# Reshaping a nanobody against an HTH cro/C1-type protein

Our target was an HTH cro/C1-type domain-containing protein from Rhizobiaceae.

Target sequence: MEKDPSAALIVGQSLRDHLHASGLSTEQLATRLGIKQGAKMMNLITGRHYFPPDLIEAAVEALGIEPNHFTRAVLRQFFSEEAVDYMCKALSNGPPDTPDELADR

Starting nanobody, numbered sequentially along the chain: QVQLQESGGGLVQAGGSLRLSCKASGITVSESFMTWYRQAPGKERELVALIPMENLTRTVDSVKGRFTISRDNVQNTVYLEMNNLKPEDTAVYYCNAFDPKTLKHYWGQGTQVTVSS

Predicted structure:
């Protein structure tokens, strides 16, 4: 994995923006995400720590975040833009873009 | 060389269960975006389930609650547990591995699943 600290800052900013819009406190969000330590929650919303991908659904539900854009931002913490483009396309259930790869077997 | 080998397909009656396996060599499943696809006769290949990271899985709506994707990093193997099978699940099931560092992907040969009514 190719970790990118600037992407973690982007996810943190998204969390802070959605907290502000939703009116939830940081403590309420932490509860919804199952995060017991306030310091851990603060590190995620400031972007000091990478946001865990397994918390995407809980954050989307708690904050009303648009799931496709947020998932892309979270994956960009660990993968190149090109890899995330492929992953996001597969997540949308699109047909394969490549030539018939079954013929290559 | 990268190889993916599916197994566990077969003939099963509706309501039954199967567990598909995709054993990988030449690529590490824990570092790869692993996906199951299926293709029914006369239809386009469609996504079934994917596991891009250890704690992130997705299944399509038509199989949600019935199919579960998982992996065993020690055995370098991905599984698809299929429960409450229906005739419309009849298809060839394919494992796909996408390596996010090289941007290459690989297909297995497929395993046939046939669900009789």
């Amino acid at each position: 994995m190719e970790k990118d600290p600037s992407a973690a800052l982007i996810v943190g900013q998204s969390l802070r923006d959605h907290l502000h819009a939703s009116g939830l406190s940081t403590e309420q969000l932490a509860t919804r995400l199952g995060i017991k330590q306030g310091a851990k929650m603060m590190n995620l919303i400031t972007g000091r720590h990478y946001f865990p991908p397994d918390l995407i659904e809980a954050a989307v539900e708690a904050l009303g975040i648009e799931p496709n854009h947020f998932t892309r931002a979270v994956l960009r913490q660990f993968f190149s833009e090109e890899a995330v483009d492929y992953m996001c396309k597969a997540l949308s259930n699109g047909p394969p873009d490549t030539p018939d790869e079954l013929a290559d077997r | 060389q990268v190889q993916l080998q599916e197994s566990g397909g077969g003939l099963v009656q509706a309501g039954g269960s199967l567990r598909l396996s995709c054993k990988a060599s030449g690529i590490t499943v824990s570092e790869s975006f692993m996906t199951w696809y299926r293709q029914a006769p006369g239809k386009e290949r469609e996504l079934v389930a994917l596991i891009p990271m250890e704690n992130l899985t997705r299944t399509v709506d038509s199989v949600k609650g019935r199919f579960t994707i998982s992996r065993d990093n020690v055995q370098n193997t991905v599984y698809l547990e299929m429960n409450n099978l229906k005739p419309e699940d009849t298809a060839v099931y394919y494992c796909n591995a996408f390596d996010p560092k090289t941007l290459k992907h690989y297909w297995g040969q497929g395993t046939q699943v046939t669900v009789s009514s």

Every structure here, and every verdict on whether binding rose, fell or held, was computed rather than measured.

## Around target L91 and Y86

We began with L50I, R58S and H105W in the binder. L50 and R58, both in CDR2, rested on target L91, while H105 in CDR3 grazed target Y86 and T98. Provided these substitutions were present, the binder's hold was predicted to loosen. No reliable pose emerged, so we could not tell which was responsible.

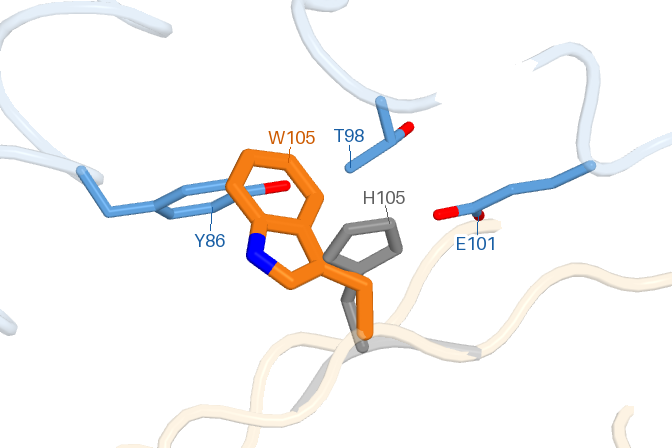
H105W overlaid on the earlier pose near target Y86, T98 and E101, with the old side chain gray, the new one orange and the target's residues blue. Dashes in these pictures mark polar contacts in a single prediction; a bond that most other predictions lack is treated as absent in the text.

Next came R58K, F98H and L103G. R58 lay against target L91; in CDR3, F98 met target A83 and Y86, and L103 met E82 and A83. Grafting the trio onto the working design, still the starting sequence, loosened its predicted grip. The pose was uncertain, but a polar histidine and a glycine with no side chain may have removed useful hydrophobic surface.

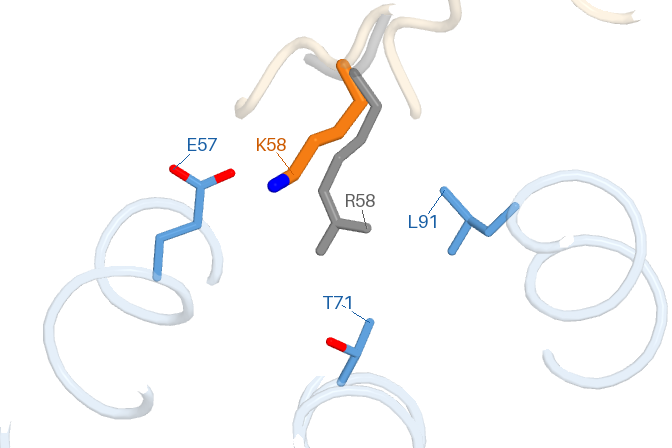
R58K overlaid on the earlier pose near target E57, T71 and L91.

Another mutant paired R58K with H105K, replacing the arginine on target L91 and the histidine that brushed Y86 and T98. This was predicted to leave the binder better able to bind, and it became the working design. K58 kept the packing and hydrogen-bonded to the L91 backbone. K105 lay against target Y86 and L102 and formed a salt bridge with D97. Lysine offers a greasy stem and a charged tip, which may have suited both sites, though neither substitution was tested alone.

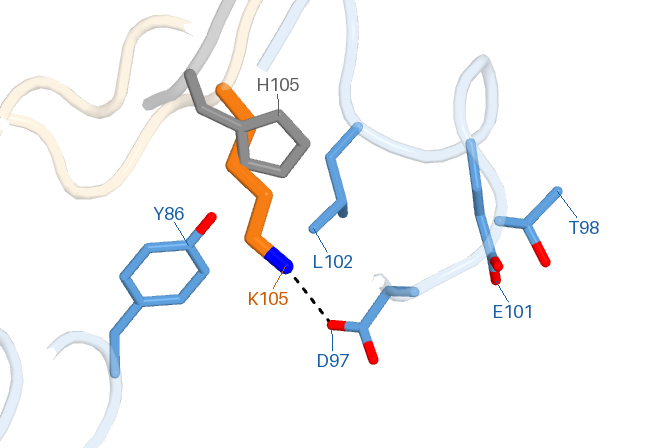
H105K beside target Y86, D97 and L102.

Let's talk about L50Q, at a binder leucine that now touched target A90 and L91. It hurt predicted binding badly, and left no dependable pose. Glutamine probably put a polar amide against nonpolar side chains that could not repay it for the water it lost.

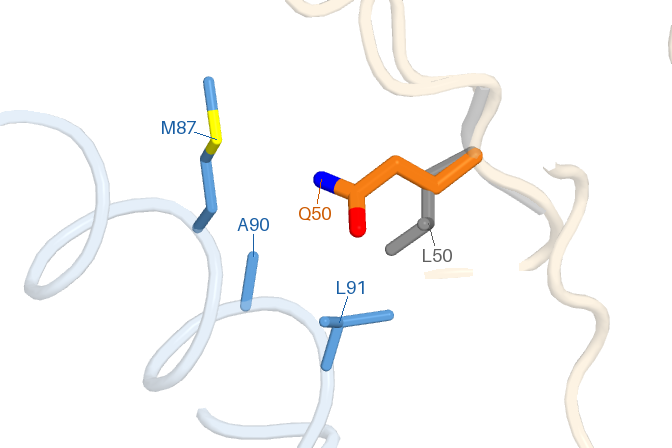
L50Q overlaid on the earlier pose near target M87, A90 and L91.

## The patch at target F79 and M87

P100Y replaced a CDR3 proline that sat against target F79 and M87. With tyrosine there, the hold was expected to weaken. The complex could not be modelled with confidence; the large ring may have crowded the patch, or the loop may have needed proline's rigidity.

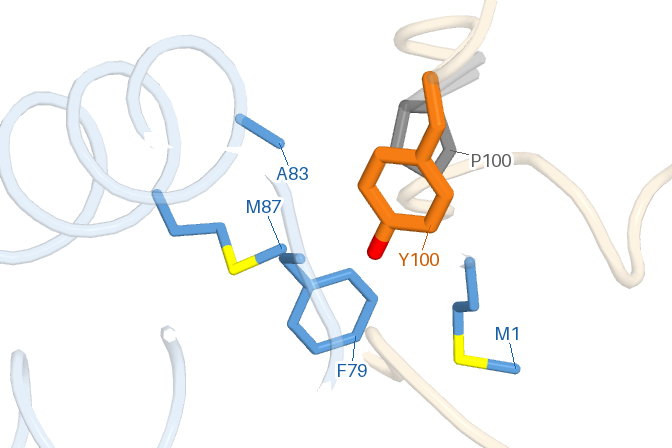
P100Y near target F79, A83 and M87.

P52F replaced a CDR2 proline that only just reached target F79. Grafting it onto the working design improved the predicted grip, and we carried it forward. F52 settled against target F79 and M87, plausibly filling hydrophobic space that proline had left open. Nearby, the backbone of binder E54 gained a hydrogen bond to target D54, and binder N55 gained one to that residue's backbone, although binder M53 lost touch with target F78.

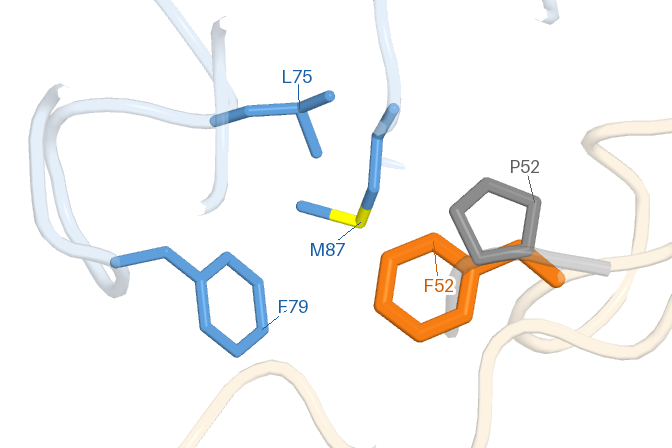
P52F among target L75, F79 and M87.

Then came M53Y, N55K and F98Y. In the binder, M53 touched target P53 and F79, N55 leaned on and hydrogen-bonded to target D54, and F98 covered A83, Y86 and M87. The mutant was predicted to bind better, and became the working design. Both tyrosines kept their predecessors' partners. K55 kept the packing and its own backbone's bond to D54, but lost the bond to the D54 backbone. Those contacts did not explain the gain, though a positive charge near an aspartate may have contributed.

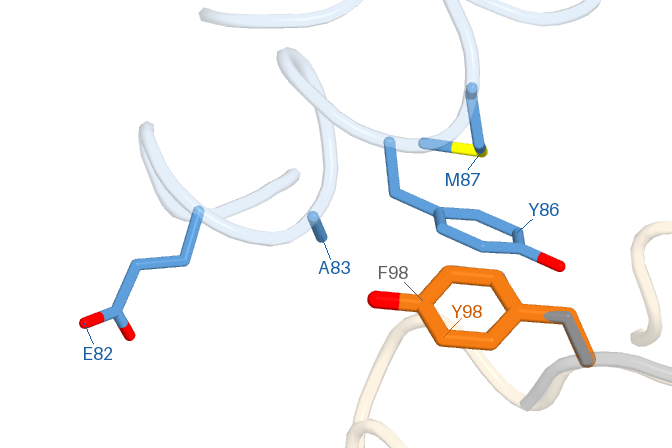
F98Y beside target A83, Y86 and M87, with the old binder overlaid on the new pose.

## Along the target helix from E82 to L91

Let's turn to L50P, L103Y and K104Y. Binder L50 touched target A90 and L91, L103 touched A83, and K104 had no lasting partner. Together the substitutions did severe harm to predicted binding, and no trustworthy pose remained. Proline may have distorted the strand leading into CDR2, but the tyrosines could also have been to blame.

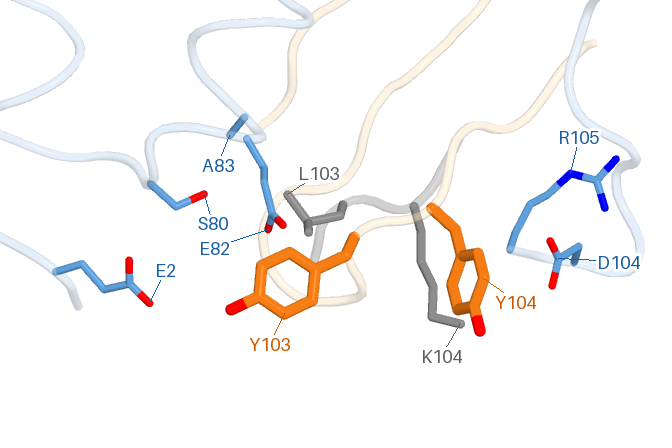
L103Y and K104Y overlaid on the earlier pose near target S80, E82 and A83.

L56P and Y98N changed a CDR2 leucine that lay on target L75 and L91, and the tyrosine spanning A83, Y86 and M87. Provided both were present, the modelled hold loosened sharply. With no credible pose, we could only infer that shrinking these side chains, or constraining the loop with proline, cost hydrophobic packing.

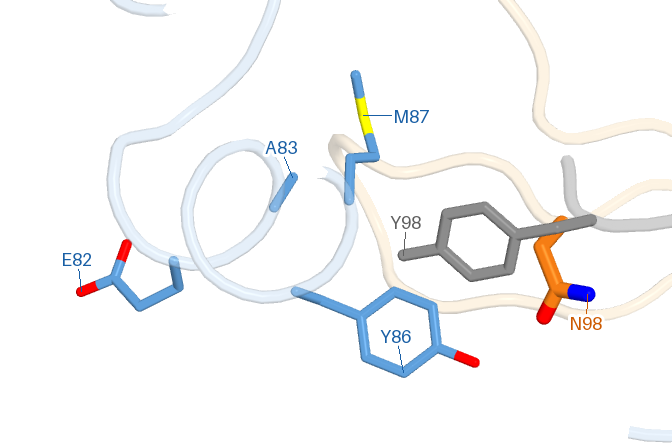
Y98N near target A83, Y86 and M87.

L50T, K58F and K104Q followed. Binder L50 rested on target A90 and L91, K58 touched L91 and hydrogen-bonded to the backbone of both, and K104 had no regular contact. Adding these to the working design greatly weakened its predicted grip, and the pose was again unresolved. Threonine offers less nonpolar surface than leucine, and phenylalanine's ring cannot donate lysine's hydrogen bonds, so either might have mattered.

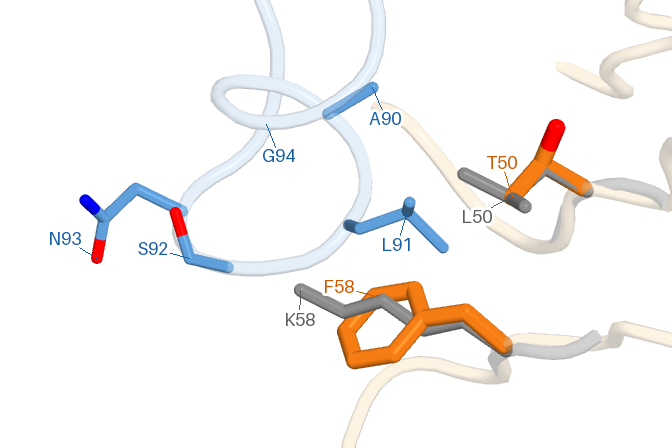
K58F and L50T overlaid on the earlier pose near target A90, L91 and S92.

F52W and L103F enlarged the binder residue on target F79 and M87 and the one on A83. This mutant was expected to be far less able to bind. W52 moved over to target P53, L75 and L91, and F103 touched S80, E82 and A83. Binder L56 picked up target P53 and D54, but binder F33 lost L91, and the backbone bonds from E54 and K55 to target D54 vanished. The extra bulk seemed to have shifted the fit.

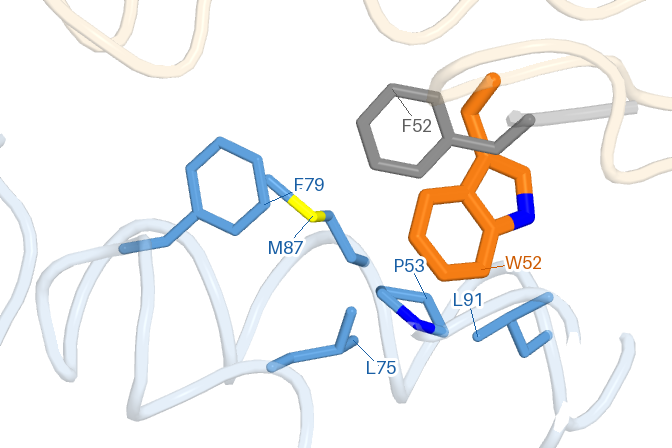
F52W among target P53, L75, F79, M87 and L91.

Now consider L103F alone, at the leucine on target A83. It hurt predicted binding severely even without the tryptophan. F103 reached target E82 as well as A83, and binder L56 gained a backbone bond to target D54, but binder E54 lost its own and F33 again left L91. A rigid ring at this edge may have nudged the whole binder, so touching more of the target locally did not pay.

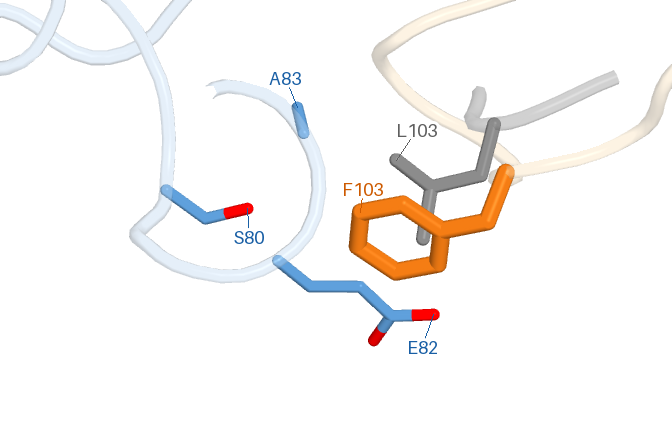
L103F beside target S80, E82 and A83.

## From target P53 and D54 across to L91

Y53I replaced the binder tyrosine that bridged target P53 and F79. With isoleucine in place, the hold was predicted to slacken considerably. I53 kept P53 but missed F79, and binder E54 and K55 lost their backbone bonds to target D54. The shorter, branched side chain probably could not span the gap, which may have unsettled the loop.

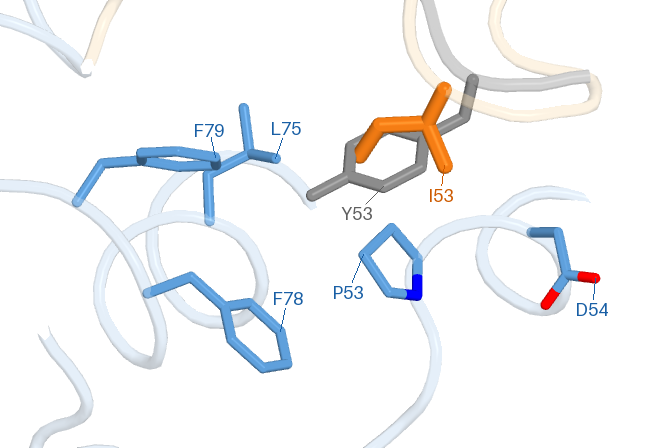
Y53I near target P53, D54 and F79.

F33I took us to CDR1, where the phenylalanine covered target Y86, M87, A90 and L91. Grafting it onto the working design cost much of the predicted grip. I33 retained only Y86 and M87. Binder K58 also lost its bond to the L91 backbone, Y98 left target M87, and framework W107 left target L102. Being hydrophobic was apparently not enough; the broad ring seemed to seat its neighbours too.

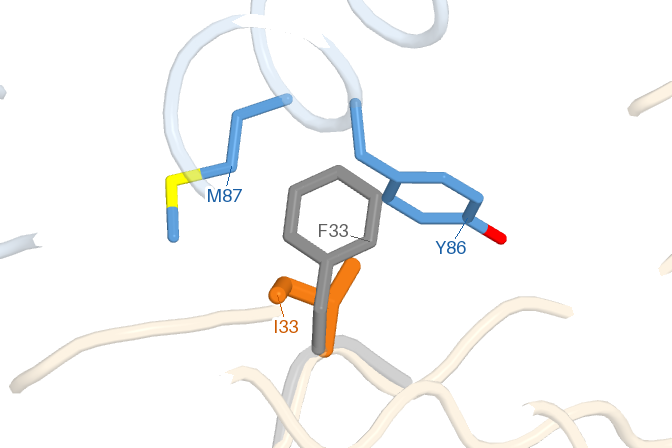
F33I beside target Y86 and M87, with the old binder overlaid on the new pose.

F33Q and Y53T removed both binder rings, the first from target Y86, M87, A90 and L91, the second from P53 and F79. The mutant was predicted to be less able to bind. Q33 touched only M87, T53 hydrogen-bonded to target D54, and binder F52 gained target L75, while the E54 and K55 backbone bonds disappeared. Lost aromatic packing was the likely cost, though the contacts did not clearly explain why the drop was milder than with either isoleucine alone.

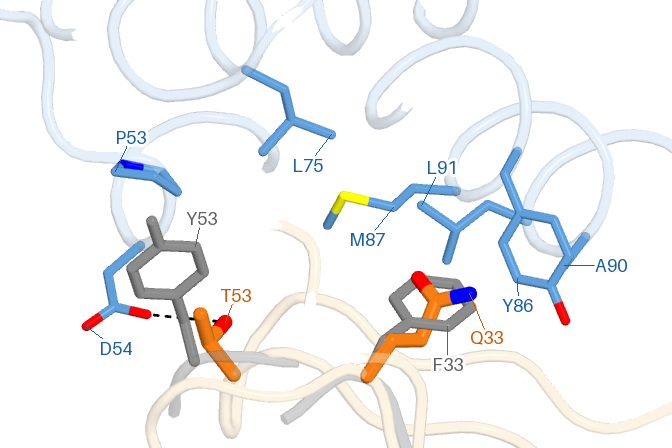
F33Q and Y53T near target P53, D54, M87 and L91.

Let's look at Y53I together with Y98F, changing the binder tyrosines on target P53 and F79 and on A83, Y86 and M87. The pair hurt predicted binding, though less than Y53I had alone. I53 touched target P53 and D54, still missing F79, while F98 kept the tyrosine's partners. Binder F33 lost target L91 and W107 gained P96. This time the backbone bonds to D54 survived, which may have softened the loss and suggested that the hydroxyl at 98 was not essential.

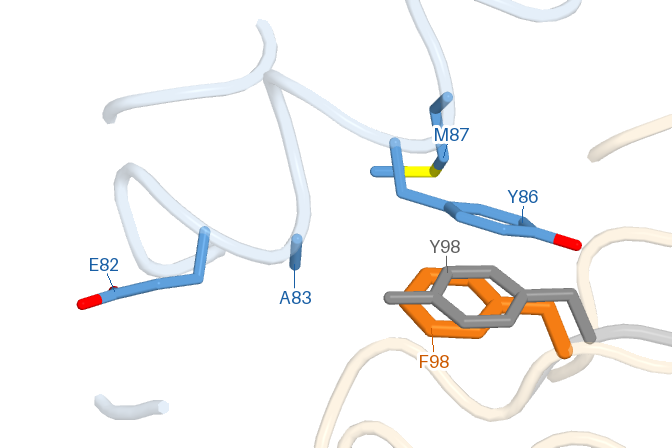
Y98F beside target A83, Y86 and M87.

K58G and K104R altered both the binder lysine that touched target L91 and bonded to the A90 and L91 backbone, and the lysine with no stable partner. Provided both were present, the hold was expected to loosen greatly. Neither G58 nor R104 kept any consistent contact, although binder L56 gained target I56. Losing K58's hydrogen bonds and packing was the likelier cause, but the substitutions were not separated.

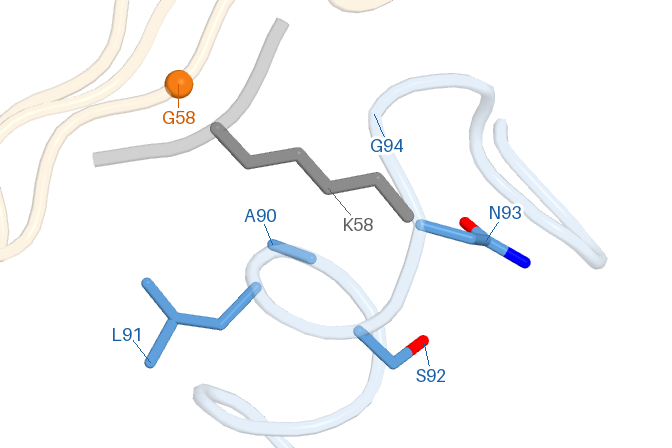
K58G near target A90, L91 and S92.

Y53R and N96I replaced the binder tyrosine on target P53 and F79 and a CDR3 asparagine that skimmed Y86. Introducing them into the working design sharply loosened its predicted grip, leaving no convincing pose. Arginine may have been a poor match for those nonpolar rings, but N96I's share was unknown.

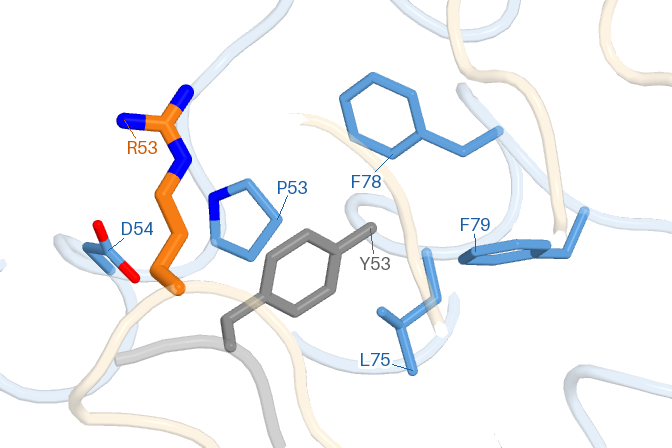
Y53R near target P53, D54 and F79.

## The whole interface

The best design overall carried P52F, M53Y, N55K, R58K, F98Y and H105K. It was predicted to bind far better than the start, with a confidently modelled interface.

Its sequence: QVQLQESGGGLVQAGGSLRLSCKASGITVSESFMTWYRQAPGKERELVALIFYEKLTKTVDSVKGRFTISRDNVQNTVYLEMNNLKPEDTAVYYCNAYDPKTLKKYWGQGTQVTVSS

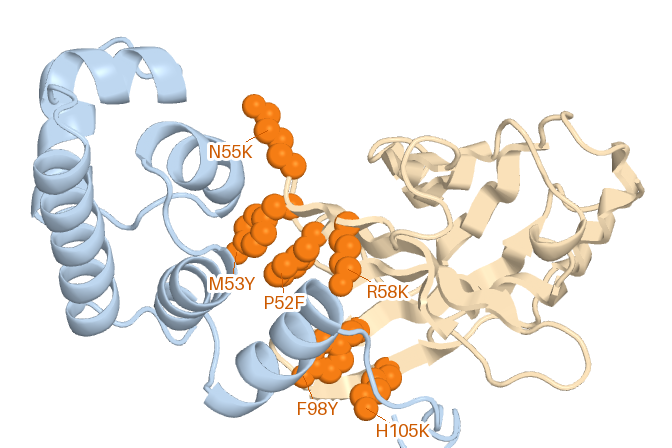
The final complex, with the target pale blue, the binder pale orange and the side chains that differ from the start as orange spheres.

So what did this target want? The predictions favored broad hydrophobic cover of target F79 and the helix face bearing A83, Y86, M87, A90 and L91. On the binder, that meant phenylalanine at 33 and 52, tyrosine at 53 to reach both target P53 and F79, and an aromatic ring at 98. Leucines at 50, 56 and 103 and proline at 100 completed the surface, although 56 was never varied alone.

At the edges, the predictions favored a CDR2 backbone placed to hydrogen-bond with target D54, and lysine at binder 58 to reach the backbone of A90 and L91. Lysines at 55 and 105 arrived only alongside other substitutions, and in the final model K105 lay on target Y86 without its earlier salt bridge. Framework R45, L47 and W107 also met the target's tail between G94 and L102, but went untested.

The predictions argued against a polar side chain at 50, smaller ones at 33 or 53, and bulky rings at 100 or 103. Added bulk was favored at 52, where proline had hardly reached the target, and disfavored at 100 and 103, where the existing residue already lay against it.